Q: What is the target?

A: It is bS16, a protein of the small ribosomal subunit, from Ruthia magnifica subsp. Calyptogena magnifica.

Q: The binder is an antibody Fv, with its heavy chain (HC) and light chain (LC) each numbered sequentially.

Target: MVKIRLARGGAKKKPFYLIVATDSRKRRDSGYYIERLGYFNPVAHGQEVRLTIEKDRFAYWTSKGAQISDRVKQLVKEFKDPSIYEKRVAT

Starting design: VH: EVQLVQSGAEVKKPGSSVKVSCKASGGSISYAVINWVRQAPGQGLEWMGGIRPSYDLLNYAQKFQGRVTITADESTSTAYMELSSLRSEDTAVYFCARTLKSPTDSEDIWGQGTMVTVSS VL: QSVLTQPPSASGTPGLRVTISCSGSSSNIGGSLINWYQHLPGTAPKLLIHSFWLRASGVPDRFSGSKSGTSASLAISGLQSEDEADYYCAADLASMNSLVFGGGTKLTVL

Computed backbone of the complex, before any changes:
């Protein structure tokens, strides 16, 4: 069974996240993943990219029945409609 | 630890093909990414393509699309790269590399390299 | 050539610090991660840094990576004569197993 979830990378003071397809048969704490589907930098500024999603590869895994975590579902919404993020930051 | 052993050096004529093998010992290739990278004399490293055998995920660099074929045999823990329609510009050292990727660690093991010389 | 631009050469003094730059673009490396490789002539390449700044297993602390905007840097402190090698940045693109190498930087230790 494949799950699409966030995996934390980076240093303690410079976090970033990968959106990954993972094999549920592997131990979670081993950290190994099948495929990277995106990148999320919550502290992006300037010309840094905040969020990317590989649409075709994401759709492939969802068509195969992959379970999507709640955090990834939120990021997919933000990727499709960036005004969600702009409203949150403005308030 | 895992080691990658590549097939021996080859001398080929233009227009022929070469198939380089990459055998893993002490571990499996099934859940790893196997990448192929070459270096021509006086040139930098150049990625040719890669395969993830357990998931049958395969990708080629655009430059080599149509001339390169990458395969893997999980039962023998061996990956193969075949380059066809060889030209003198394909003279290079060809490396295989096994990578287990994670967000916090990356295990990266390289084969010793295979010299392929293309000359008439 | 490659979407990643490196200076073709760099030099440093033993015991001091040297940096090697790697410039990309937001349109091509958005969502990608940057790795650094060391390549000694006659040997296989060796992964030093993955994911911009994470050291690979067994790599000494004097090697470090950093990121700013669409650029990444490799820093080598306490420079040693055996650090003389070619250094490559590479974009680890979000699609499975797609790598794009920079042109490489030849480091001379004087």
């Amino acid at each position: 069974m494949v799950k699409i979830r966030l995996a934390r990378g980076g240093a303690k003071k410079k976090p970033f996240y990968l959106i990954v397809a993972t094999d549920s048969r592997k131990r979670r704490d081993s950290g190994y993943y099948i495929e990277r589907l995106g990148y999320f930098n919550p502290v992006a500024h300037g010309q840094e990219v905040r969020l990317t999603i590989e649409k075709d590869r994401f759709a492939y895994w969802t068509s195969k029945g992959a379970q999507i975590s709640d955090r990834v579902k939120q990021l997919v919404k933000e990727f499709k409609d960036p005004s969600i993020y702009e409203k949150r930051v403005a308030t | 630890e895992v080691q990658l052993v590549q097939s021996g050096a080859e001398v080929k004529k233009p227009g022929s093909s070469v198939k380089v093998s990459c055998k893993a010992s002490g571990g499996s290739i099934s859940y790893a990414v196997i990448n192929w990278v070459r270096q021509a004399p006086g040139q930098g490293l150049e990625w040719m393509g890669g395969i993830r055998p357990s998931y049958d995920l395969l990708n080629y660099a655009q430059k080599f699309q149509g001339r390169v074929t990458i395969t893997a045999d999980e039962s023998t823990s061996t990956a193969y790269m075949e380059l066809s329609s060889l030209r003198s510009e394909d003279t290079a050292v060809y490396f295989c590399a096994r990578t287990l990727k994670s967000p916090t660690d990356s295990e990266d093991i390289w084969g010793q390299g295979t010299m392929v010389t293309v000359s008439s | 050539q490659s979407v990643l631009t490196q200076p073709p050469s760099a030099s440093g003094t033993p015991g001091l610090r040297v940096t090697i730059s790697c410039s990309g673009s937001s349109s091509n490396i958005g969502g990608s991660l940057i790795n650094w490789y060391q390549h000694l002539p006659g040997t296989a390449p060796k992964l030093l840094i993955h994911s911009f700044w994470l050291r690979a297993s067994g790599v000494p602390d004097r090697f470090s990576g950093s990121k700013s905007g669409t650029s990444a840097s490799l820093a080598i402190s306490g420079l040693q004569s055996e650090d003389e090698a070619d250094y490559y940045c590479a974009a680890d693109l979000a699609s499975m197993n797609s790598l794009v190498f920079g042109g490489g930087t030849k480091l001379t230790v004087l």

Where does it sit?

A: It covers a patch of strands and loops. The HC meets target Tyr32, Tyr33 and Ile34, while the LC meets Phe16, Glu35 and Arg36. All structures and outcomes here are predicted, and none is measured. Each trial is compared with the reference, the best design so far.

Q: The first trial puts tyrosine in place of LC Leu93, in CDR-L3, whose backbone hydrogen-bonds to target Arg36. What happens?

A: The modelled interface is about unchanged, so the reference stays. Tyrosine keeps the same backbone bond, which suggests the side chain matters little here.

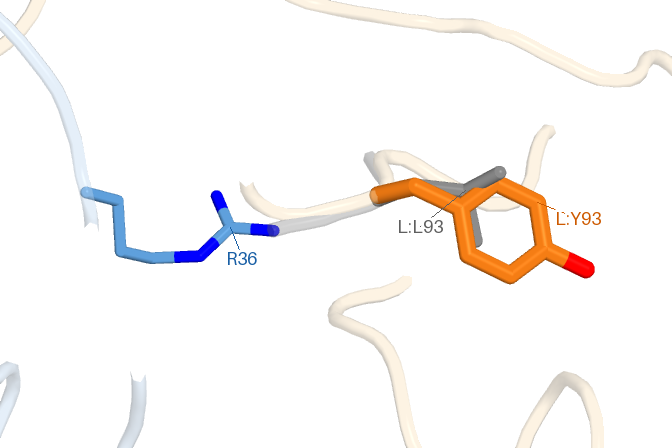
Tyrosine in place of LC Leu93 near target Arg36, with the old side chain gray, the new one orange and target residues blue. The close-ups each come from a single predicted structure, whose polar contacts are dashed; the text counts only contacts that most of the models share.

Q: What about methionine in place of HC Leu57, with proline in place of LC Gly31? The leucine, in CDR-H2, grazes target Ile34, Glu35 and Arg57; the glycine, in CDR-L1, grazes Tyr39, Val49 and Thr52.

A: The modelled interface improves, and both replacements enter the reference. Met57 packs against target Glu35, while Pro31 makes only light contacts. LC Gly30 gains a backbone hydrogen bond to target Tyr39, which LC Leu33 stops packing against. Methionine's reach or proline's stiffening of the loop could help, but their effects cannot be separated.

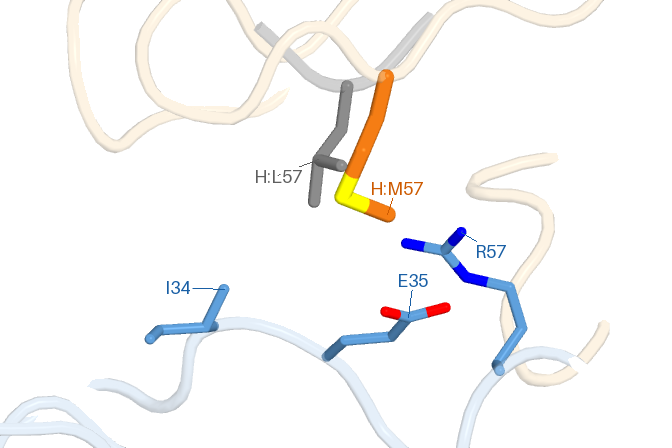
Methionine in place of HC Leu57, with target Ile34, Glu35 and Arg57.

Q: And isoleucine in place of LC Phe52, a CDR-L2 residue that brushes target Phe16?

A: It is inferior by the score. Isoleucine has no steady contact with the target, probably because it lacks the ring's reach.

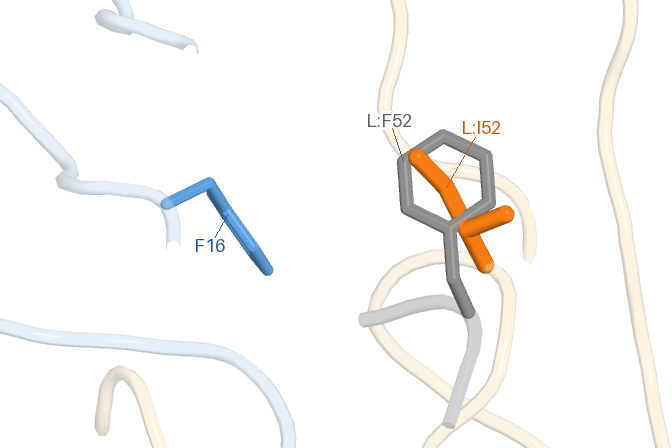
Isoleucine in place of LC Phe52, beside target Phe16.

Q: LC Leu33, in CDR-L1, packs against target Phe16, Leu18 and Arg36. How does isoleucine fare in its place?

A: The modelled interface deteriorates sharply. Only the Arg36 contact survives. Isoleucine is just as hydrophobic but branches nearer the backbone, a shape that seems to fit this patch poorly.

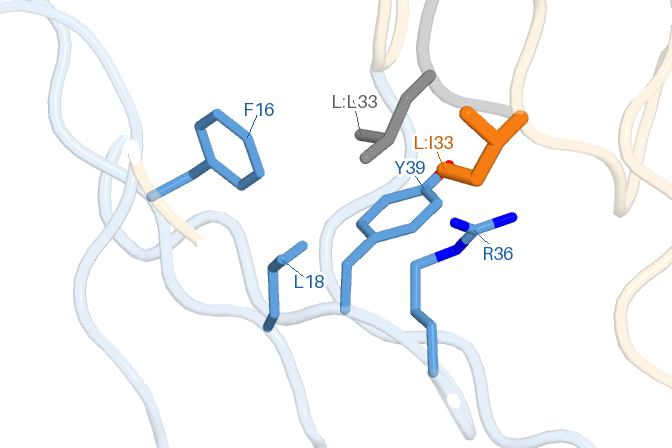
Isoleucine in place of LC Leu33, with target Phe16, Leu18, Arg36 and Tyr39.

Q: What comes of leucine in place of HC Ser102, which rests against target Tyr32 in CDR-H3?

A: The result is inferior by the score. Leucine adds packing on target Gly31 and LC Leu33 regains Tyr39, but LC Trp53 loses target Gly10. The extra bulk may nudge the binder out of its fit.

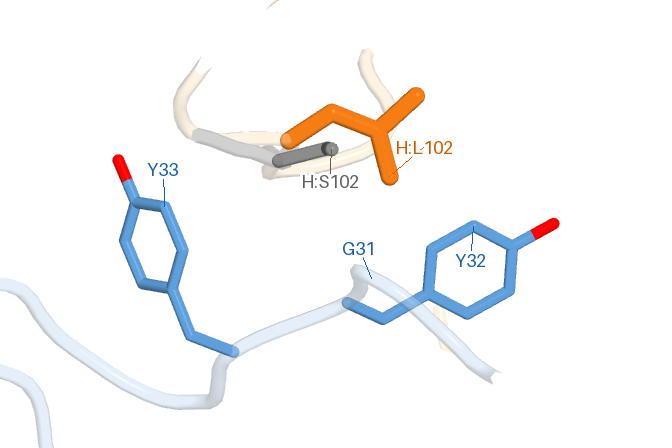
Leucine in place of HC Ser102, with target Gly31, Tyr32 and Tyr33.

Q: LC Asp92, in CDR-L3, hydrogen-bonds to target Arg36 through its backbone. Suppose there is serine in place of Asp92?

A: The modelled interface deteriorates, although serine keeps that bond and adds another to Arg36. The missing negative charge may be the cost: aspartate forms a salt bridge with this arginine in the starting design, though not in the current reference.

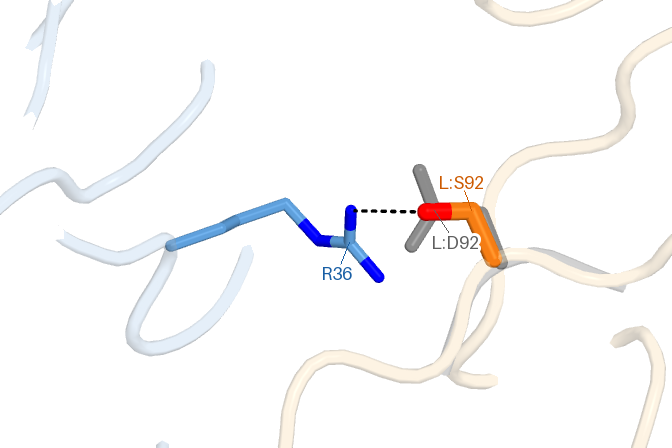
Serine in place of LC Asp92, beside target Arg36.

Q: And threonine in place of the same Asp92?

A: That is far inferior by the score, and the binder cannot be placed with confidence. Threonine also lacks the charge, and its branching may additionally strain the loop.

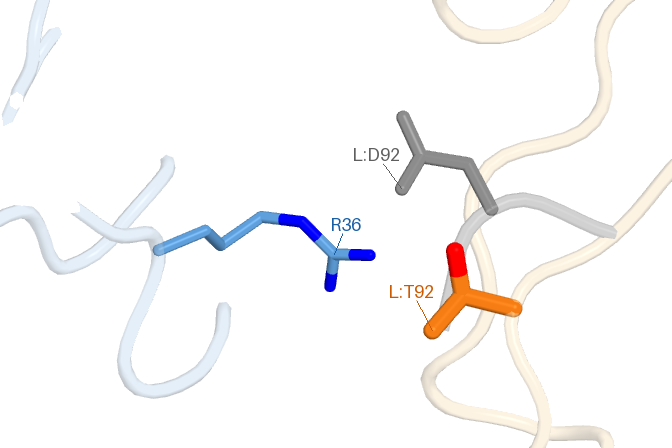
Threonine in place of LC Asp92, laid onto the earlier design's pose near target Arg36.

Q: What about phenylalanine in place of Asp92?

A: The modelled interface deteriorates greatly, again with no reliable placement. A bulky, uncharged ring probably suits this spot poorly. The reference keeps aspartate.

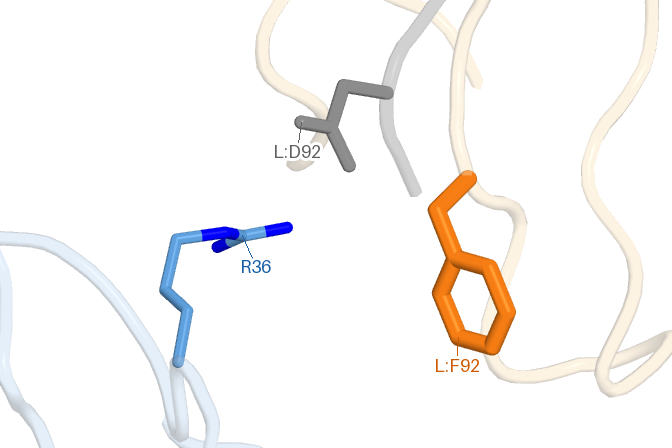
Phenylalanine in place of LC Asp92, with target Arg36.

Q: HC Lys101, in CDR-H3, packs against target Tyr33, and their backbones hydrogen-bond. What does glycine do in its place?

A: It leaves the design far inferior by the score, with no dependable pose. Glycine can still make backbone bonds, but it offers no side chain to pack and may loosen the loop.

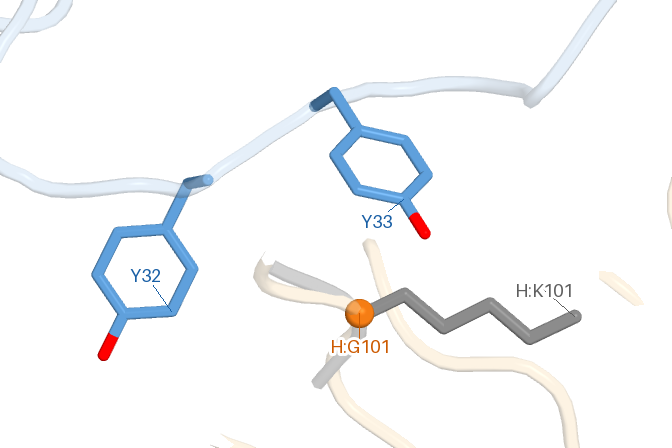
Glycine in place of HC Lys101, with target Tyr32 and Tyr33.

Q: Now take methionine in place of LC Pro31 and phenylalanine in place of LC Leu33. The proline grazes target Arg36, Tyr39 and Thr52; the leucine packs against Phe16, Leu18 and Arg36.

A: The modelled interface deteriorates. The pose shifts, with Met31 brushing target Glu54 and Phe33 packing against Leu18, Arg36 and Gly38, but not Phe16. LC Ser51 and Trp53 find new partners, yet the LC Gly30 bond to target Tyr39 and the HC Met57 packing on Glu35 disappear. HC Lys101 also comes near target Arg36, a like charge. The added bulk may force the shift, but neither replacement can be singled out.

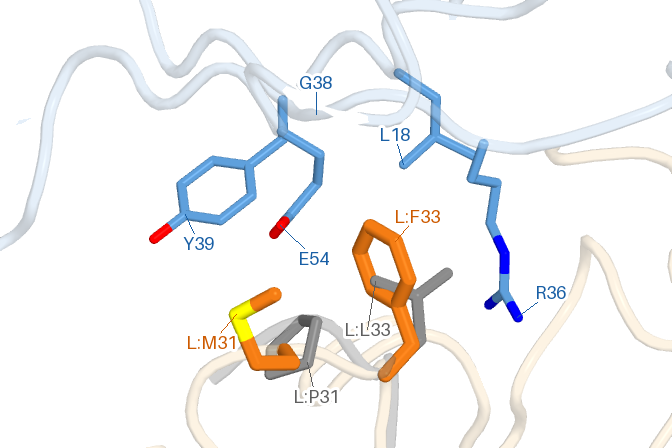
Phenylalanine in place of LC Leu33 and methionine in place of LC Pro31, with the old binder laid onto the new pose near target Leu18, Arg36, Gly38, Tyr39 and Glu54.

Q: HC Leu100 and Ser102 both pack against target Tyr32. What about isoleucine in place of Leu100, with glycine in place of Ser102?

A: The score shows no real difference, and the reference stands. Isoleucine keeps the Tyr32 packing, while glycine only skims target Gly31 and Tyr33. Both changes seem tolerated, though one could offset the other.

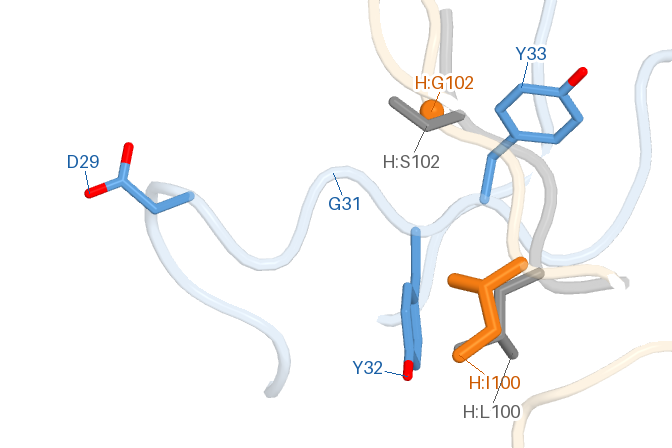
Isoleucine in place of HC Leu100 and glycine in place of HC Ser102, with target Asp29, Gly31, Tyr32 and Tyr33.

Q: And serine in place of HC Thr99, a CDR-H3 residue with no steady target contact?

A: This is superior by the score and becomes the reference. Serine makes no steady contact either, so the contacts do not explain the gain.

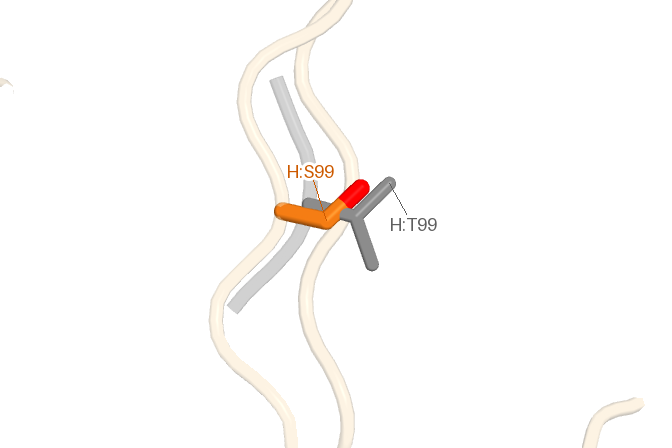
Serine in place of HC Thr99, with no target residue close enough to draw.

Q: HC Arg52, in CDR-H2, hydrogen-bonds to the backbone of target Tyr33 and Ile34 and packs against Ile34. What happens with leucine in its place?

A: The modelled interface improves greatly, and leucine is carried forward. It gives up the hydrogen bonds but still packs against Ile34. HC Met57 now joins it there, and LC Asn97 packs against target Glu35. Burying a charge is costly, so a compact hydrophobic residue may suit Ile34 better and let its neighbours close in.

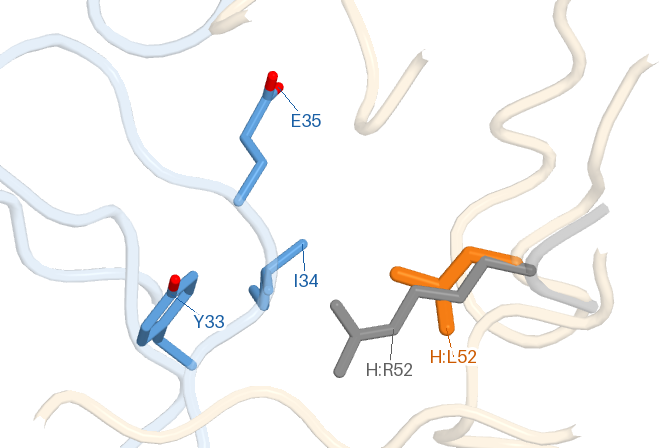
Leucine in place of HC Arg52, with target Tyr33, Ile34 and Glu35.

Q: What about arginine in place of HC Lys101, the partner of target Tyr33?

A: It proves inferior by the score. The backbone bond and packing on Tyr33 remain, but HC Met57 loses target Ile34 and LC Asn97 stops packing on Glu35. The charge is the same, so the broader tip may be what disturbs the fit.

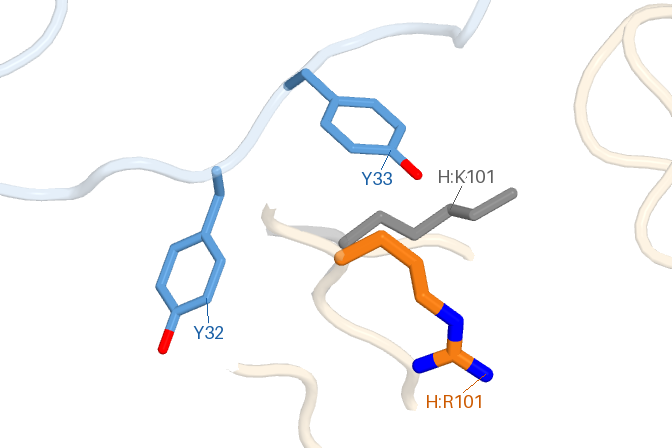
Arginine in place of HC Lys101, with target Tyr32 and Tyr33.

Q: And isoleucine in place of HC Leu52, which packs against target Ile34?

A: The modelled interface deteriorates. Isoleucine keeps that contact, but nearby HC Tyr55 no longer packs against target Trp61. Shape seems to count here as well as hydrophobicity.

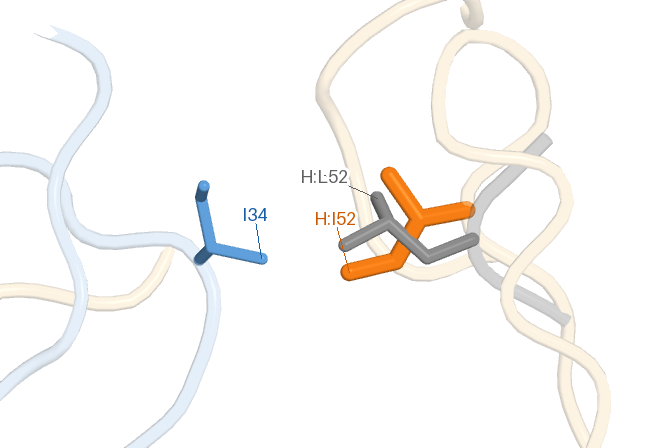
Isoleucine in place of HC Leu52, beside target Ile34.

Q: LC Asn97, in CDR-L3, hydrogen-bonds to the backbone of target Ile34 and packs against Glu35. How does serine do in its place?

A: By the score, it is inferior. Serine has no steady target contact, HC Met57 loses target Ile34, and LC Ala94 loses Leu37. Serine is probably too short to stand in for the amide.

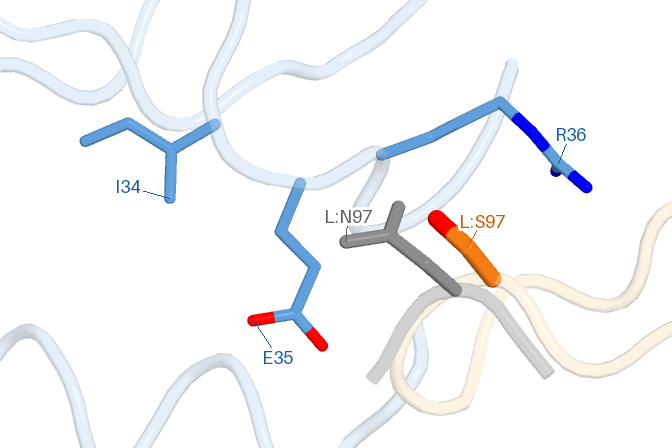
Serine in place of LC Asn97, with target Ile34, Glu35 and Arg36.

Q: What of leucine in place of LC Phe52, which now packs against target Phe16?

A: The modelled interface deteriorates. Leucine makes no steady contact, and LC Leu33 also loses Phe16, although HC Pro103 gains target Arg8. As with isoleucine, an aliphatic side chain seems a poor substitute for the ring.

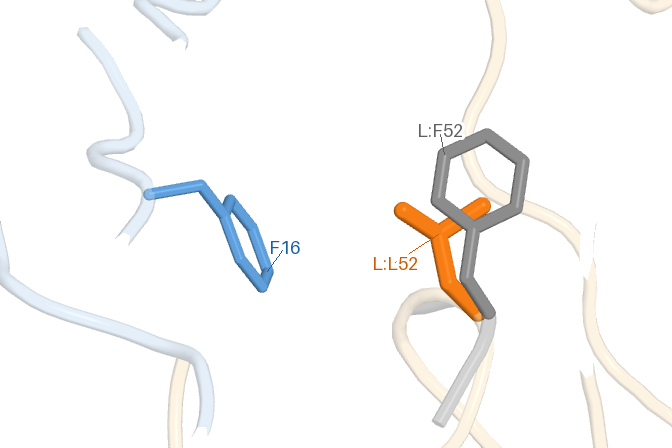
Leucine in place of LC Phe52, beside target Phe16.

Q: Which design is best overall?

A: It carries HC Leu52, Met57 and Ser99 with LC Pro31. It is far superior to the start by the score, and its predicted interface is confident.

Final design: VH: EVQLVQSGAEVKKPGSSVKVSCKASGGSISYAVINWVRQAPGQGLEWMGGILPSYDMLNYAQKFQGRVTITADESTSTAYMELSSLRSEDTAVYFCARSLKSPTDSEDIWGQGTMVTVSS VL: QSVLTQPPSASGTPGLRVTISCSGSSSNIGPSLINWYQHLPGTAPKLLIHSFWLRASGVPDRFSGSKSGTSASLAISGLQSEDEADYYCAADLASMNSLVFGGGTKLTVL

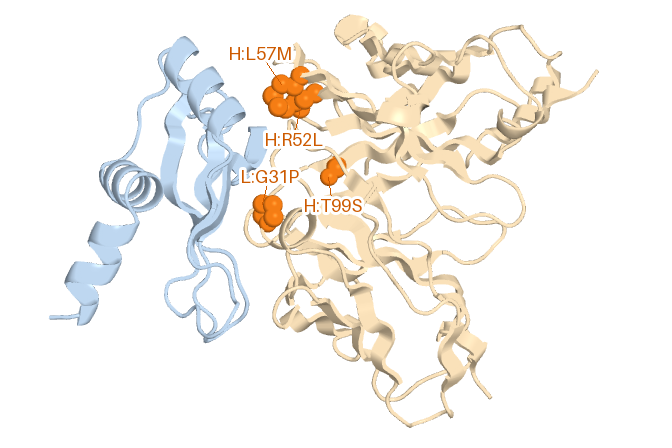
The final complex, with the target pale blue, the binder pale orange and side chains that differ from the start as orange spheres.

Q: What does this target want from a binder?

A: The predictions favor hydrophobic packing around target Ile34, from HC Leu52, Tyr55 and Met57, with leucine preferred to arginine or isoleucine at 52. Target Phe16 suits an aromatic ring at LC 52 and leucine at LC 33, alongside LC Trp53. Along the target stretch from Tyr32 to Arg36, they favor lysine at HC 101, a small residue at HC 102, asparagine at LC 97 and aspartate at LC 92. Serine is preferred at HC 99, for unclear reasons.

They weigh most against glycine at HC 101, isoleucine at LC 33, and threonine or phenylalanine at LC 92. An extra hydrogen bond or a similar side chain does not guarantee a better predicted fit, so check what happens to the neighbouring contacts.